User: The target is IscA, an Fe-S cluster assembly iron-binding protein from Nonomuraea: MLTLTADAVAAIRDLTTQPETPPDTGLRIAASSTNGSGSSLELSVSGGPHPDDLILEPEGVRVYLEPAAASFLNDKTLDAEIEDDRPSFRIIPQT

The starting binder is a nanobody: EVQLVESGGGLVQPGGSLRLSCAASGFTLSNFYMSWVRQAPGKGLEWIGRINIGGTANYNPSLKSLVTISRDNSKNTLYLQMNSLRAEDTATYYCARVLYNERNGFYVEDIWGQGTTVTVSS

The predicted pose of the binder on its target:
């Protein structure tokens, strides 16, 4: 199961709980195909889940996982840090 | 399969220099932002810097004078040049692939190498 650090939760909360943001706004993680590489991810702010998304609510923030992304992320930790004055998410293997 | 493999680590004396390599396979390195990150024993990850698709690098301000990131697209390889090494630069050094979407304005380090260990000791 994907786990999130406290820093990742804080970064998602900052991105998804602006005063005018719809209440179901969360971070969506999807699989993206690239020619020759086989896989990559796309992270975005989404107003709600797509059909068949797995929904996580760590500490009250919403994270939406496309099924293919959920499979890839099953053994990963999502971390975050501020780099160059903007958030940088890190997808780290669990030990 | 997508893979990053770091190399070039080892034992170096204080004040020395070292160049690390990161060989990419399964994707074209120049189509992505790339980063270097390190982890000293018993500590968290520390971002070193990132190189964009155009070849421009941005660095952690605390390390900026000591490191240079470059790449060789013909070899699909990323480099980290480190100079004036100190004992506190002892760490495992990782390269990572970085996804960036202009609409969201944030970075994602999604694929990591195994790391290469640098020990700075007399």
């Amino acid at each position: 199961m994907l786990t999130l650090t406290a820093d990742a939760v804080a970064a998602i909360r900052d991105l998804t709980t602006q005063p005018e943001t719809p209440p179901d706004t969360g971070l969506r993680i999807a699989a993206s195909s690239t020619n020759g590489s086989g896989s990559s991810l796309e992270l975005s702010v989404s107003g709600g889940p797509h059909p068949d998304d797995l929904i996580l609510e760590p500490e009250g923030v919403r994270v939406y996982l496309e099924p293919a992304a959920a499979s890839f992320l099953n053994d990963k930790t999502l971390d975050a840090e501020i780099e160059d004055d903007r958030p940088s998410f890190r997808i780290i293997p669990q030990t | 399969e997508v893979q990053l493999v770091e190399s070039g680590g080892g034992l170096v004396q204080p004040g020395g220099s070292l160049r690390l390599s990161c060989a990419a396979s399964g994707f074209t390195l120049s189509n992505f932002y790339m980063s270097w990150v390190r982890q000293a024993p018993g500590k968290g990850l520390e971002w070193i810097g990132r190189i964009n698709i155009g070849g421009t690098a941005n660095y952690n301000p605390s390390l900026k004078s000591l490191v240079t990131i470059s790449r060789d697209n013909s070899k699909n390889t990323l480099y980290l040049q480190m100079n004036s090494l100190r004992a506190e630069d002892t760490a495992t050094y990782y390269c990572a692939r970085v996804l960036y979407n202009e609409r969201n304005g944030f970075y994602v380090e999604d694929i990591w190498g195994q790391g290469t260990t640098v020990t700075v000791s007399s």

Where do they meet?

Expert: The nanobody's CDR3 pairs backbone to backbone with the target strand spanning Pro87 to Ile91. Nearby, the target presents hydrophobic Leu15, Leu43 and Phe89, acidic Glu83 and Asp84, and basic Arg86 and Arg90. Numbering is sequential along each chain, with no antibody scheme. All structures and outcomes here are computed predictions, not measurements.

User: Does Asn58Ser give stronger binding than the starting design?

Expert: No, predicted binding is about the same, so the replacement is not kept. In CDR2, Asn58 hydrogen-bonds to target Asp84, whereas the shorter serine only grazes it. That bond seems to contribute little.

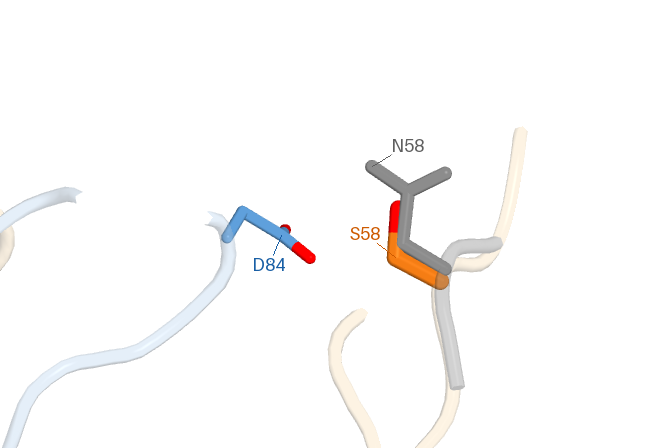
Asn58Ser beside target Asp84, with the old side chain gray, the new one orange and target residues blue. Each close-up shows one of several predicted models, with close polar atoms joined by dashes; only those that persist from model to model count as bonds in the text.

User: Does Asn101Phe favour or disfavour binding?

Expert: Neither, in the prediction, and the starting design stays. In CDR3, Asn101 hardly reaches target Glu42, while phenylalanine rests against both Glu42 and Leu43. However, binder Asn104 loses its hold on target Leu43 and Ser44, so gain and loss may cancel.

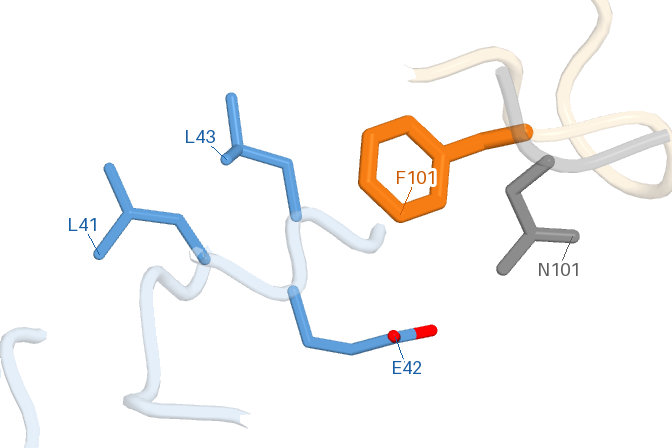
Asn101Phe with target Leu41, Glu42 and Leu43.

User: Rate Leu29Phe/Tyr107Phe: helpful, harmful or neutral?

Expert: It is predicted to be neutral, and neither replacement is kept. Position 29 in CDR1 has no stable target contact with either side chain. In CDR3, Phe107 preserves the tyrosine's packing against target Arg86 and Ser88 and its backbone hydrogen bonds with Pro87 and Phe89, suggesting that the hydroxyl is dispensable.

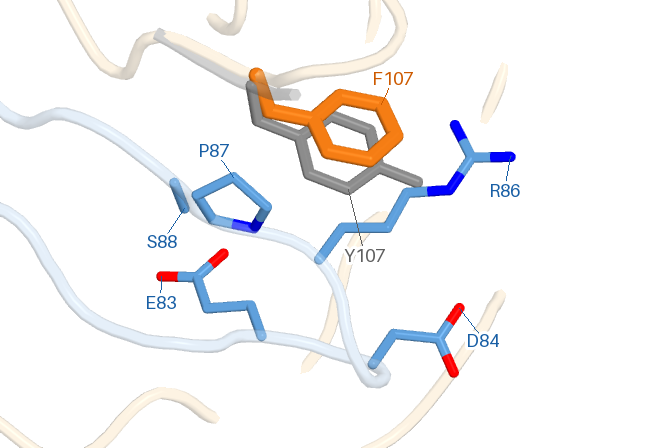
Tyr107Phe with target Arg86, Pro87 and Ser88.

User: Would Arg97Thr/Tyr107Thr be expected to raise or lower binding?

Expert: Lower it, most likely, so the starting design stands. Originally, CDR3's Arg97 hydrogen-bonds to the backbone of target Ser39, and binder Tyr107 lies along the target strand. The mutant cannot be placed reliably, so its contacts are unknown. Threonine may be too short for either role, but the two effects cannot be separated.

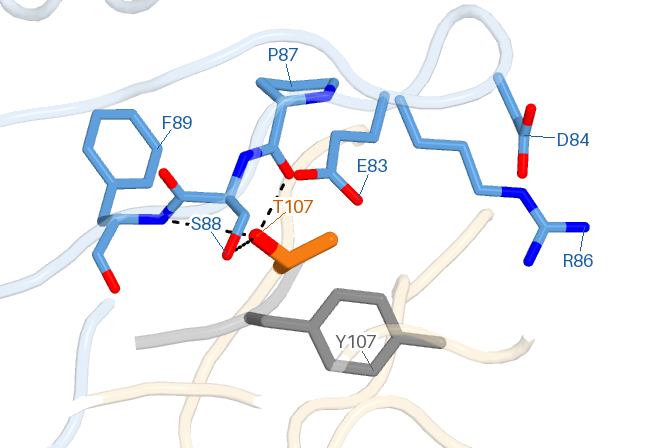
Tyr107Thr with target Arg86, Pro87, Ser88 and Phe89.

User: If we introduce Asn104Tyr, should we expect the binder to improve?

Expert: Yes, improvement is expected, and this mutant becomes the best design so far. In CDR3, Asn104 hydrogen-bonds to the backbone of target Leu43 and touches Ser44. Tyrosine instead leans on target Val45, while binder Leu99 loses contact with target Leu41. Covering the hydrophobic valine with a ring plausibly outweighs those losses.

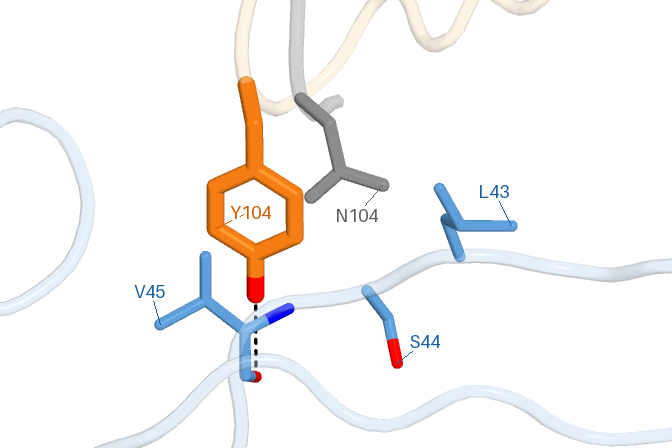
Asn104Tyr with target Leu43, Ser44 and Val45.

User: What does Asn58Ser/Glu109Lys do to affinity?

Expert: It raises predicted affinity greatly, and both replacements join Tyr104 in the best design so far. In CDR3, Glu109 forms a salt bridge with target Arg90 but sits near the negative charge of target Glu83. Lysine forms a salt bridge with Glu83, hydrogen-bonds to target Ser88 and retains the backbone pairing with Phe89 and Ile91. Framework Trp112 also gains contact with target Ile92.

Binder position 58 only brushes target Asp84 before and after, and Asn58Ser alone is neutral in the starting design. The likely cause is therefore repulsion turning into attraction at position 109.

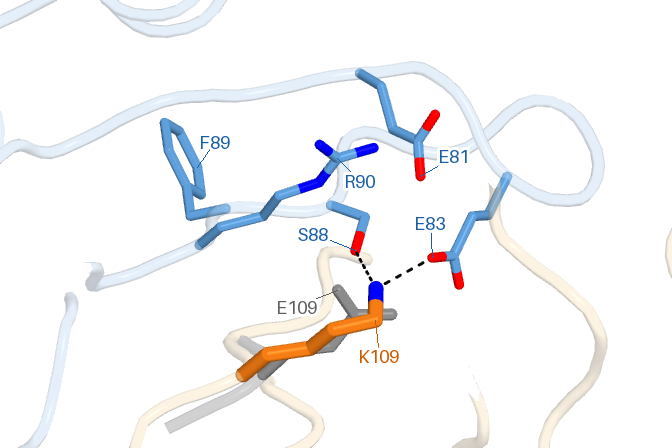
Glu109Lys with target Glu83, Ser88, Phe89 and Arg90.

User: Does Tyr104Met/Tyr107Arg bind more strongly than the best design so far?

Expert: No, predicted binding weakens sharply, and the mutant is set aside. It removes the rings that lie against target Val45 and against target Arg86 and Ser88, and no dependable bound arrangement emerges. An arginine at binder position 107 might repel target Arg86, though either replacement could be responsible.

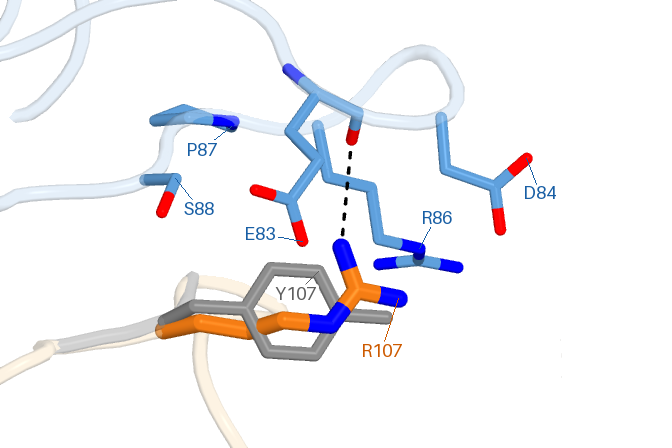
Tyr107Arg with target Glu83, Asp84, Arg86 and Ser88.

User: Comment on whether Asn31Ser favours or disfavours binding.

Expert: It is predicted to do neither and is not carried forward. Neither side chain at this CDR1 position engages the target consistently. Framework Trp47 picks up a contact with target Asp84, without evident benefit.

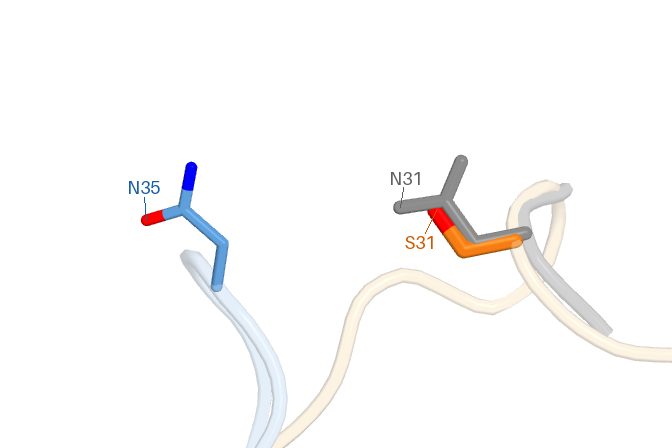
Asn31Ser with target Asn35.

User: Does Phe32Thr/Arg50Lys help, hurt or make no difference?

Expert: It hurts predicted binding and is dropped. In CDR2, Arg50 forms salt bridges with target Glu83 and Asp84, whereas lysine reaches only Asp84. Arginine's broad charged group probably spans the two acids better. The CDR1 replacement also removes Phe32's faint contact with target Thr34 and may share the blame.

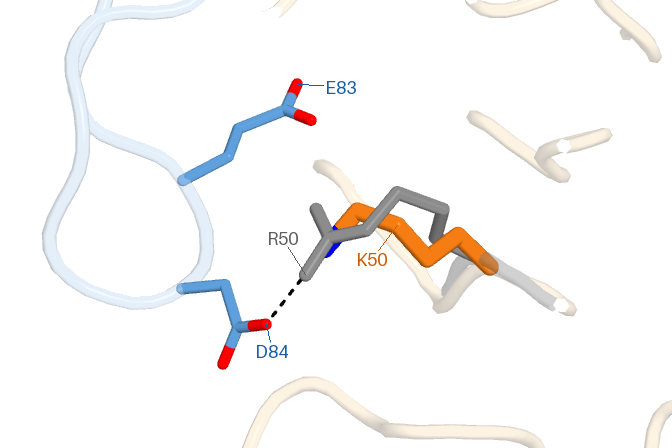
Arg50Lys with target Glu83 and Asp84.

User: Relative to the best design so far, would Ser58Lys/Lys109Glu raise or lower binding?

Expert: It is expected to lower it greatly, so neither replacement stays. Binder Lys58 gains a salt bridge with target Asp84, which serine scarcely reaches. Binder Glu109 regains its bridge to target Arg90, but gives up the lysine's bonds to Glu83 and Ser88 and again puts negative charge beside Glu83. The new bridges apparently cannot compensate.

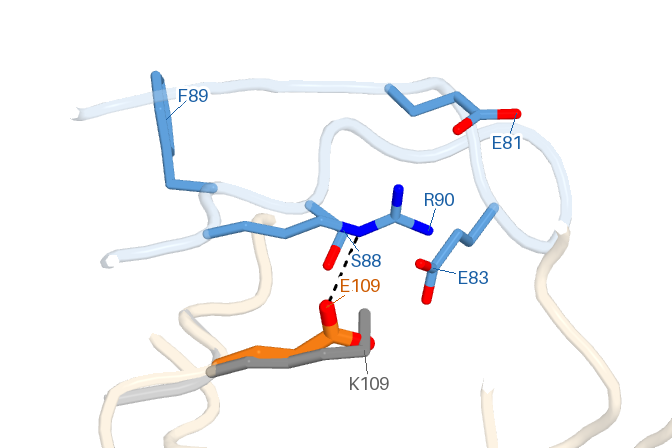
Lys109Glu with target Glu83, Ser88 and Arg90.

User: Should we expect an improvement from Asn31Ser/Lys109Glu?

Expert: No, expect a decline, leaving the best design so far unchanged. Binder position 31 still makes no lasting contact, while Glu109 again trades attraction to target Glu83 for a bridge to Arg90. New contacts from binder Trp47 to target Asp84 and from the binder's Gly105 backbone to target Arg86 do not rescue it. Since Asn31Ser alone is neutral, the loss points to Lys109Glu.

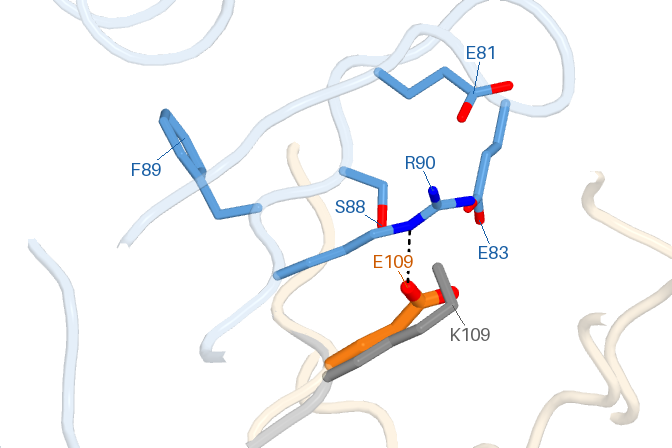
Lys109Glu with target Glu81, Glu83 and Arg90.

User: How does Tyr104Gln/Lys109Glu affect affinity?

Expert: It lowers computed affinity steeply and is not kept. Binder Gln104 still touches target Val45, and adds a hydrogen bond to its backbone and a contact with Ser44. Binder Glu109 once more faces target Glu83 in place of the lysine's salt bridge. That repulsion probably contributes, and losing the ring at 104 may add to it.

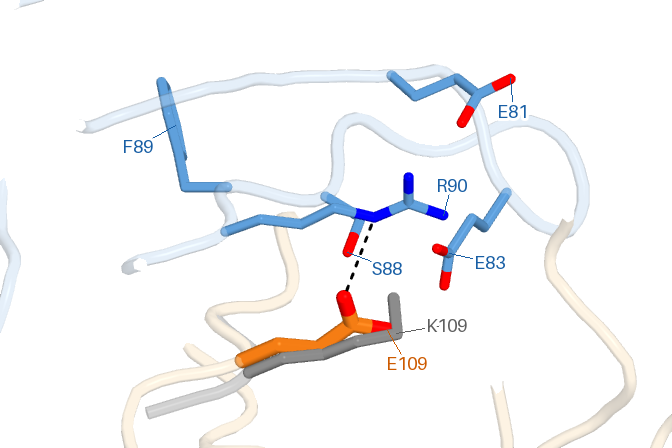
Lys109Glu with target Glu83, Phe89 and Arg90.

User: Does Tyr104His/Lys109Met bring about stronger binding?

Expert: No, modelled binding is far weaker, so Tyr104 and Lys109 stay. Histidine maintains the contact with target Val45. Methionine lies against target Arg90 but loses the bonds to Glu83 and Ser88 and the backbone pairing with Ile91. Binder Trp112 also loses its hydrogen bond to target Ile91, although framework Leu45 gains contact with target Ile92. Merely avoiding negative charge at 109 may be insufficient, but the histidine's share is unknown.

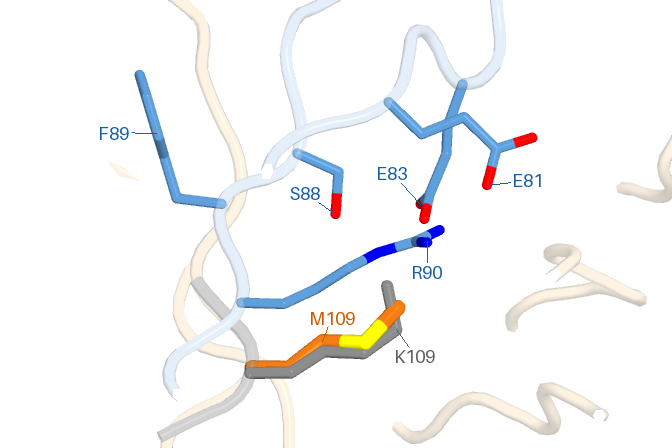
Lys109Met with target Glu83, Ser88, Phe89 and Arg90.

User: Is Tyr104Ile/Phe106Ile favourable or unfavourable for binding?

Expert: It is predicted to be strongly unfavourable and is discarded. In CDR3, Ile106 touches the same target residues as phenylalanine: Leu15, Leu43, Pro87 and Phe89. Binder Ile104 keeps target Val45 and adds Ser44, and binder Leu99 regains target Leu41. These contacts do not explain the drop. Perhaps branched isoleucine fills one or both sites less well than a flat ring.

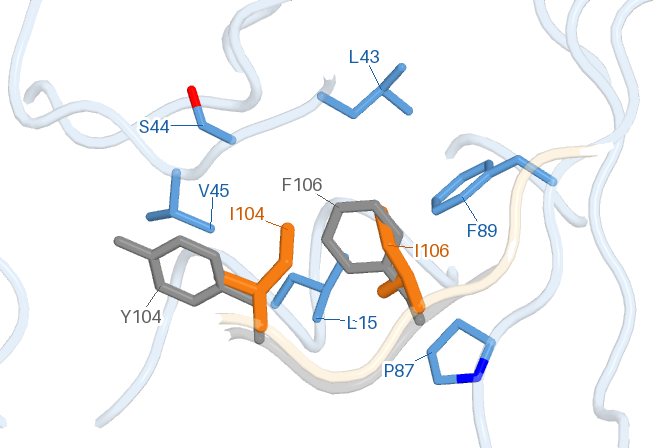
Tyr104Ile/Phe106Ile with target Leu15, Leu43, Ser44, Val45, Pro87 and Phe89.

User: How would you rate Phe27Tyr/Lys109Tyr?

Expert: Neutral in the prediction, so it is not adopted. Position 27 in CDR1 has no settled contact either way. Binder Tyr109 replaces the salt bridge to target Glu83 with a hydrogen bond, rests against Glu83 and Arg90, and preserves the backbone pairing. Elsewhere, binder Trp47 and Tyr100 gain packing with target Asp84 and Arg86 respectively, while binder Leu45 leaves target Arg90. An uncharged partner for Glu83 can apparently serve too.

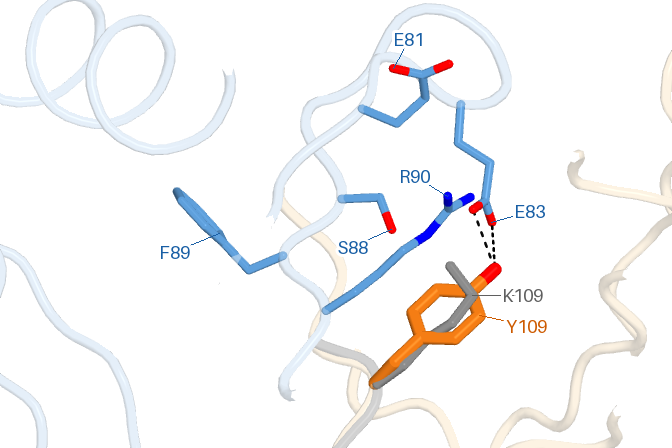
Lys109Tyr with target Glu83, Ser88, Phe89 and Arg90.

User: Would Tyr100Asp/Asn101Lys be expected to raise or lower binding?

Expert: Neither; predicted binding holds steady, and the pair is not kept. In CDR3, Asp100 turns a glancing contact with target Arg86 into a salt bridge. Binder Lys101 bridges to target Glu42, replacing the hydrogen bond that Asn101 now makes to the target's Leu43 backbone. Binder Phe106 also gains contacts with target Leu27 and Arg86. However, binder Lys109 and Trp112 lose their hydrogen bonds to target Ile91, and Trp112 leaves target Ile92, which may offset the gains.

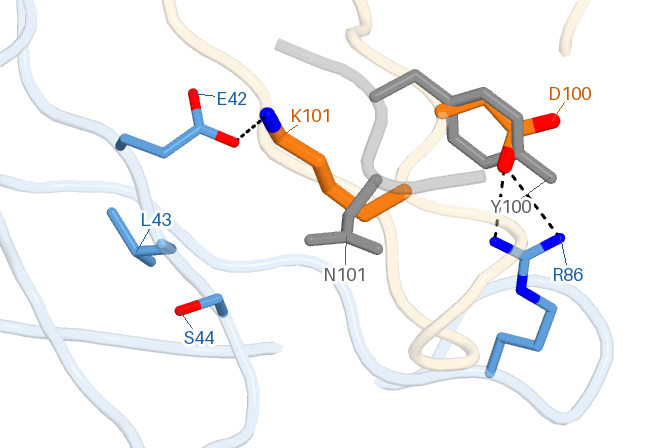
Tyr100Asp/Asn101Lys with target Glu42, Leu43, Ser44 and Arg86.

User: If we introduce Phe27Val/Leu29Phe, should the binder improve?

Expert: Yes, improvement is predicted, and both replacements are kept. Neither CDR1 position holds a steady target contact before or after, so the contacts offer no explanation. A change in the loop's internal packing is possible, but neither replacement can be credited alone.

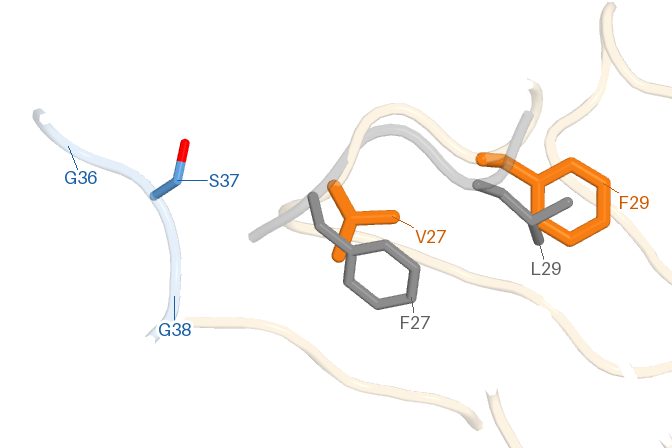
Phe27Val/Leu29Phe with target Gly36, Ser37 and Gly38.

User: Which design is best overall?

Expert: The one carrying Phe27Val/Leu29Phe/Asn58Ser/Asn104Tyr/Glu109Lys, which has a confidently modelled interface and is predicted to bind far better than the start: EVQLVESGGGLVQPGGSLRLSCAASGVTFSNFYMSWVRQAPGKGLEWIGRINIGGTASYNPSLKSLVTISRDNSKNTLYLQMNSLRAEDTATYYCARVLYNERYGFYVKDIWGQGTTVTVSS

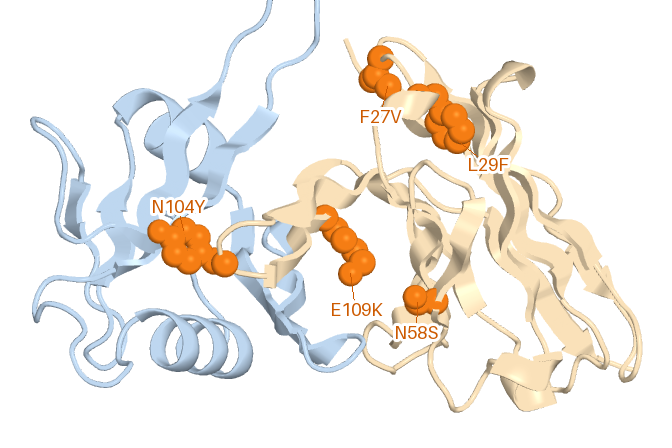
The whole final complex, with the target pale blue, the binder pale orange and side chains that differ from the start as orange spheres.

User: What does this target want from a binder?

Expert: The predictions favour a CDR3 that pairs with the target's backbone from Pro87 to Ile91 through binder positions 107 and 109. At 109 they favour a side chain that bonds to target Glu83, either lysine or apparently tyrosine. They also favour large aromatic rings: binder Tyr104 on target Val45, binder Phe106 among target Leu15, Leu43, Pro87 and Phe89, and tyrosine or phenylalanine at binder 107 against target Arg86 and Ser88. Around this core, binder Arg50 spans target Glu83 and Asp84, framework Trp47 engages Glu83, and framework Leu45 and Trp112 cover target Arg90 and Ile92.

The clearest thing to avoid is glutamate at binder position 109. Methionine there, lysine at 50, and giving up the large rings at 104, 106 or 107 also look unfavourable, although that evidence comes mostly from paired replacements. Extra salt bridges at the edges bring no predicted gain when contacts with the central target strand are lost alongside them.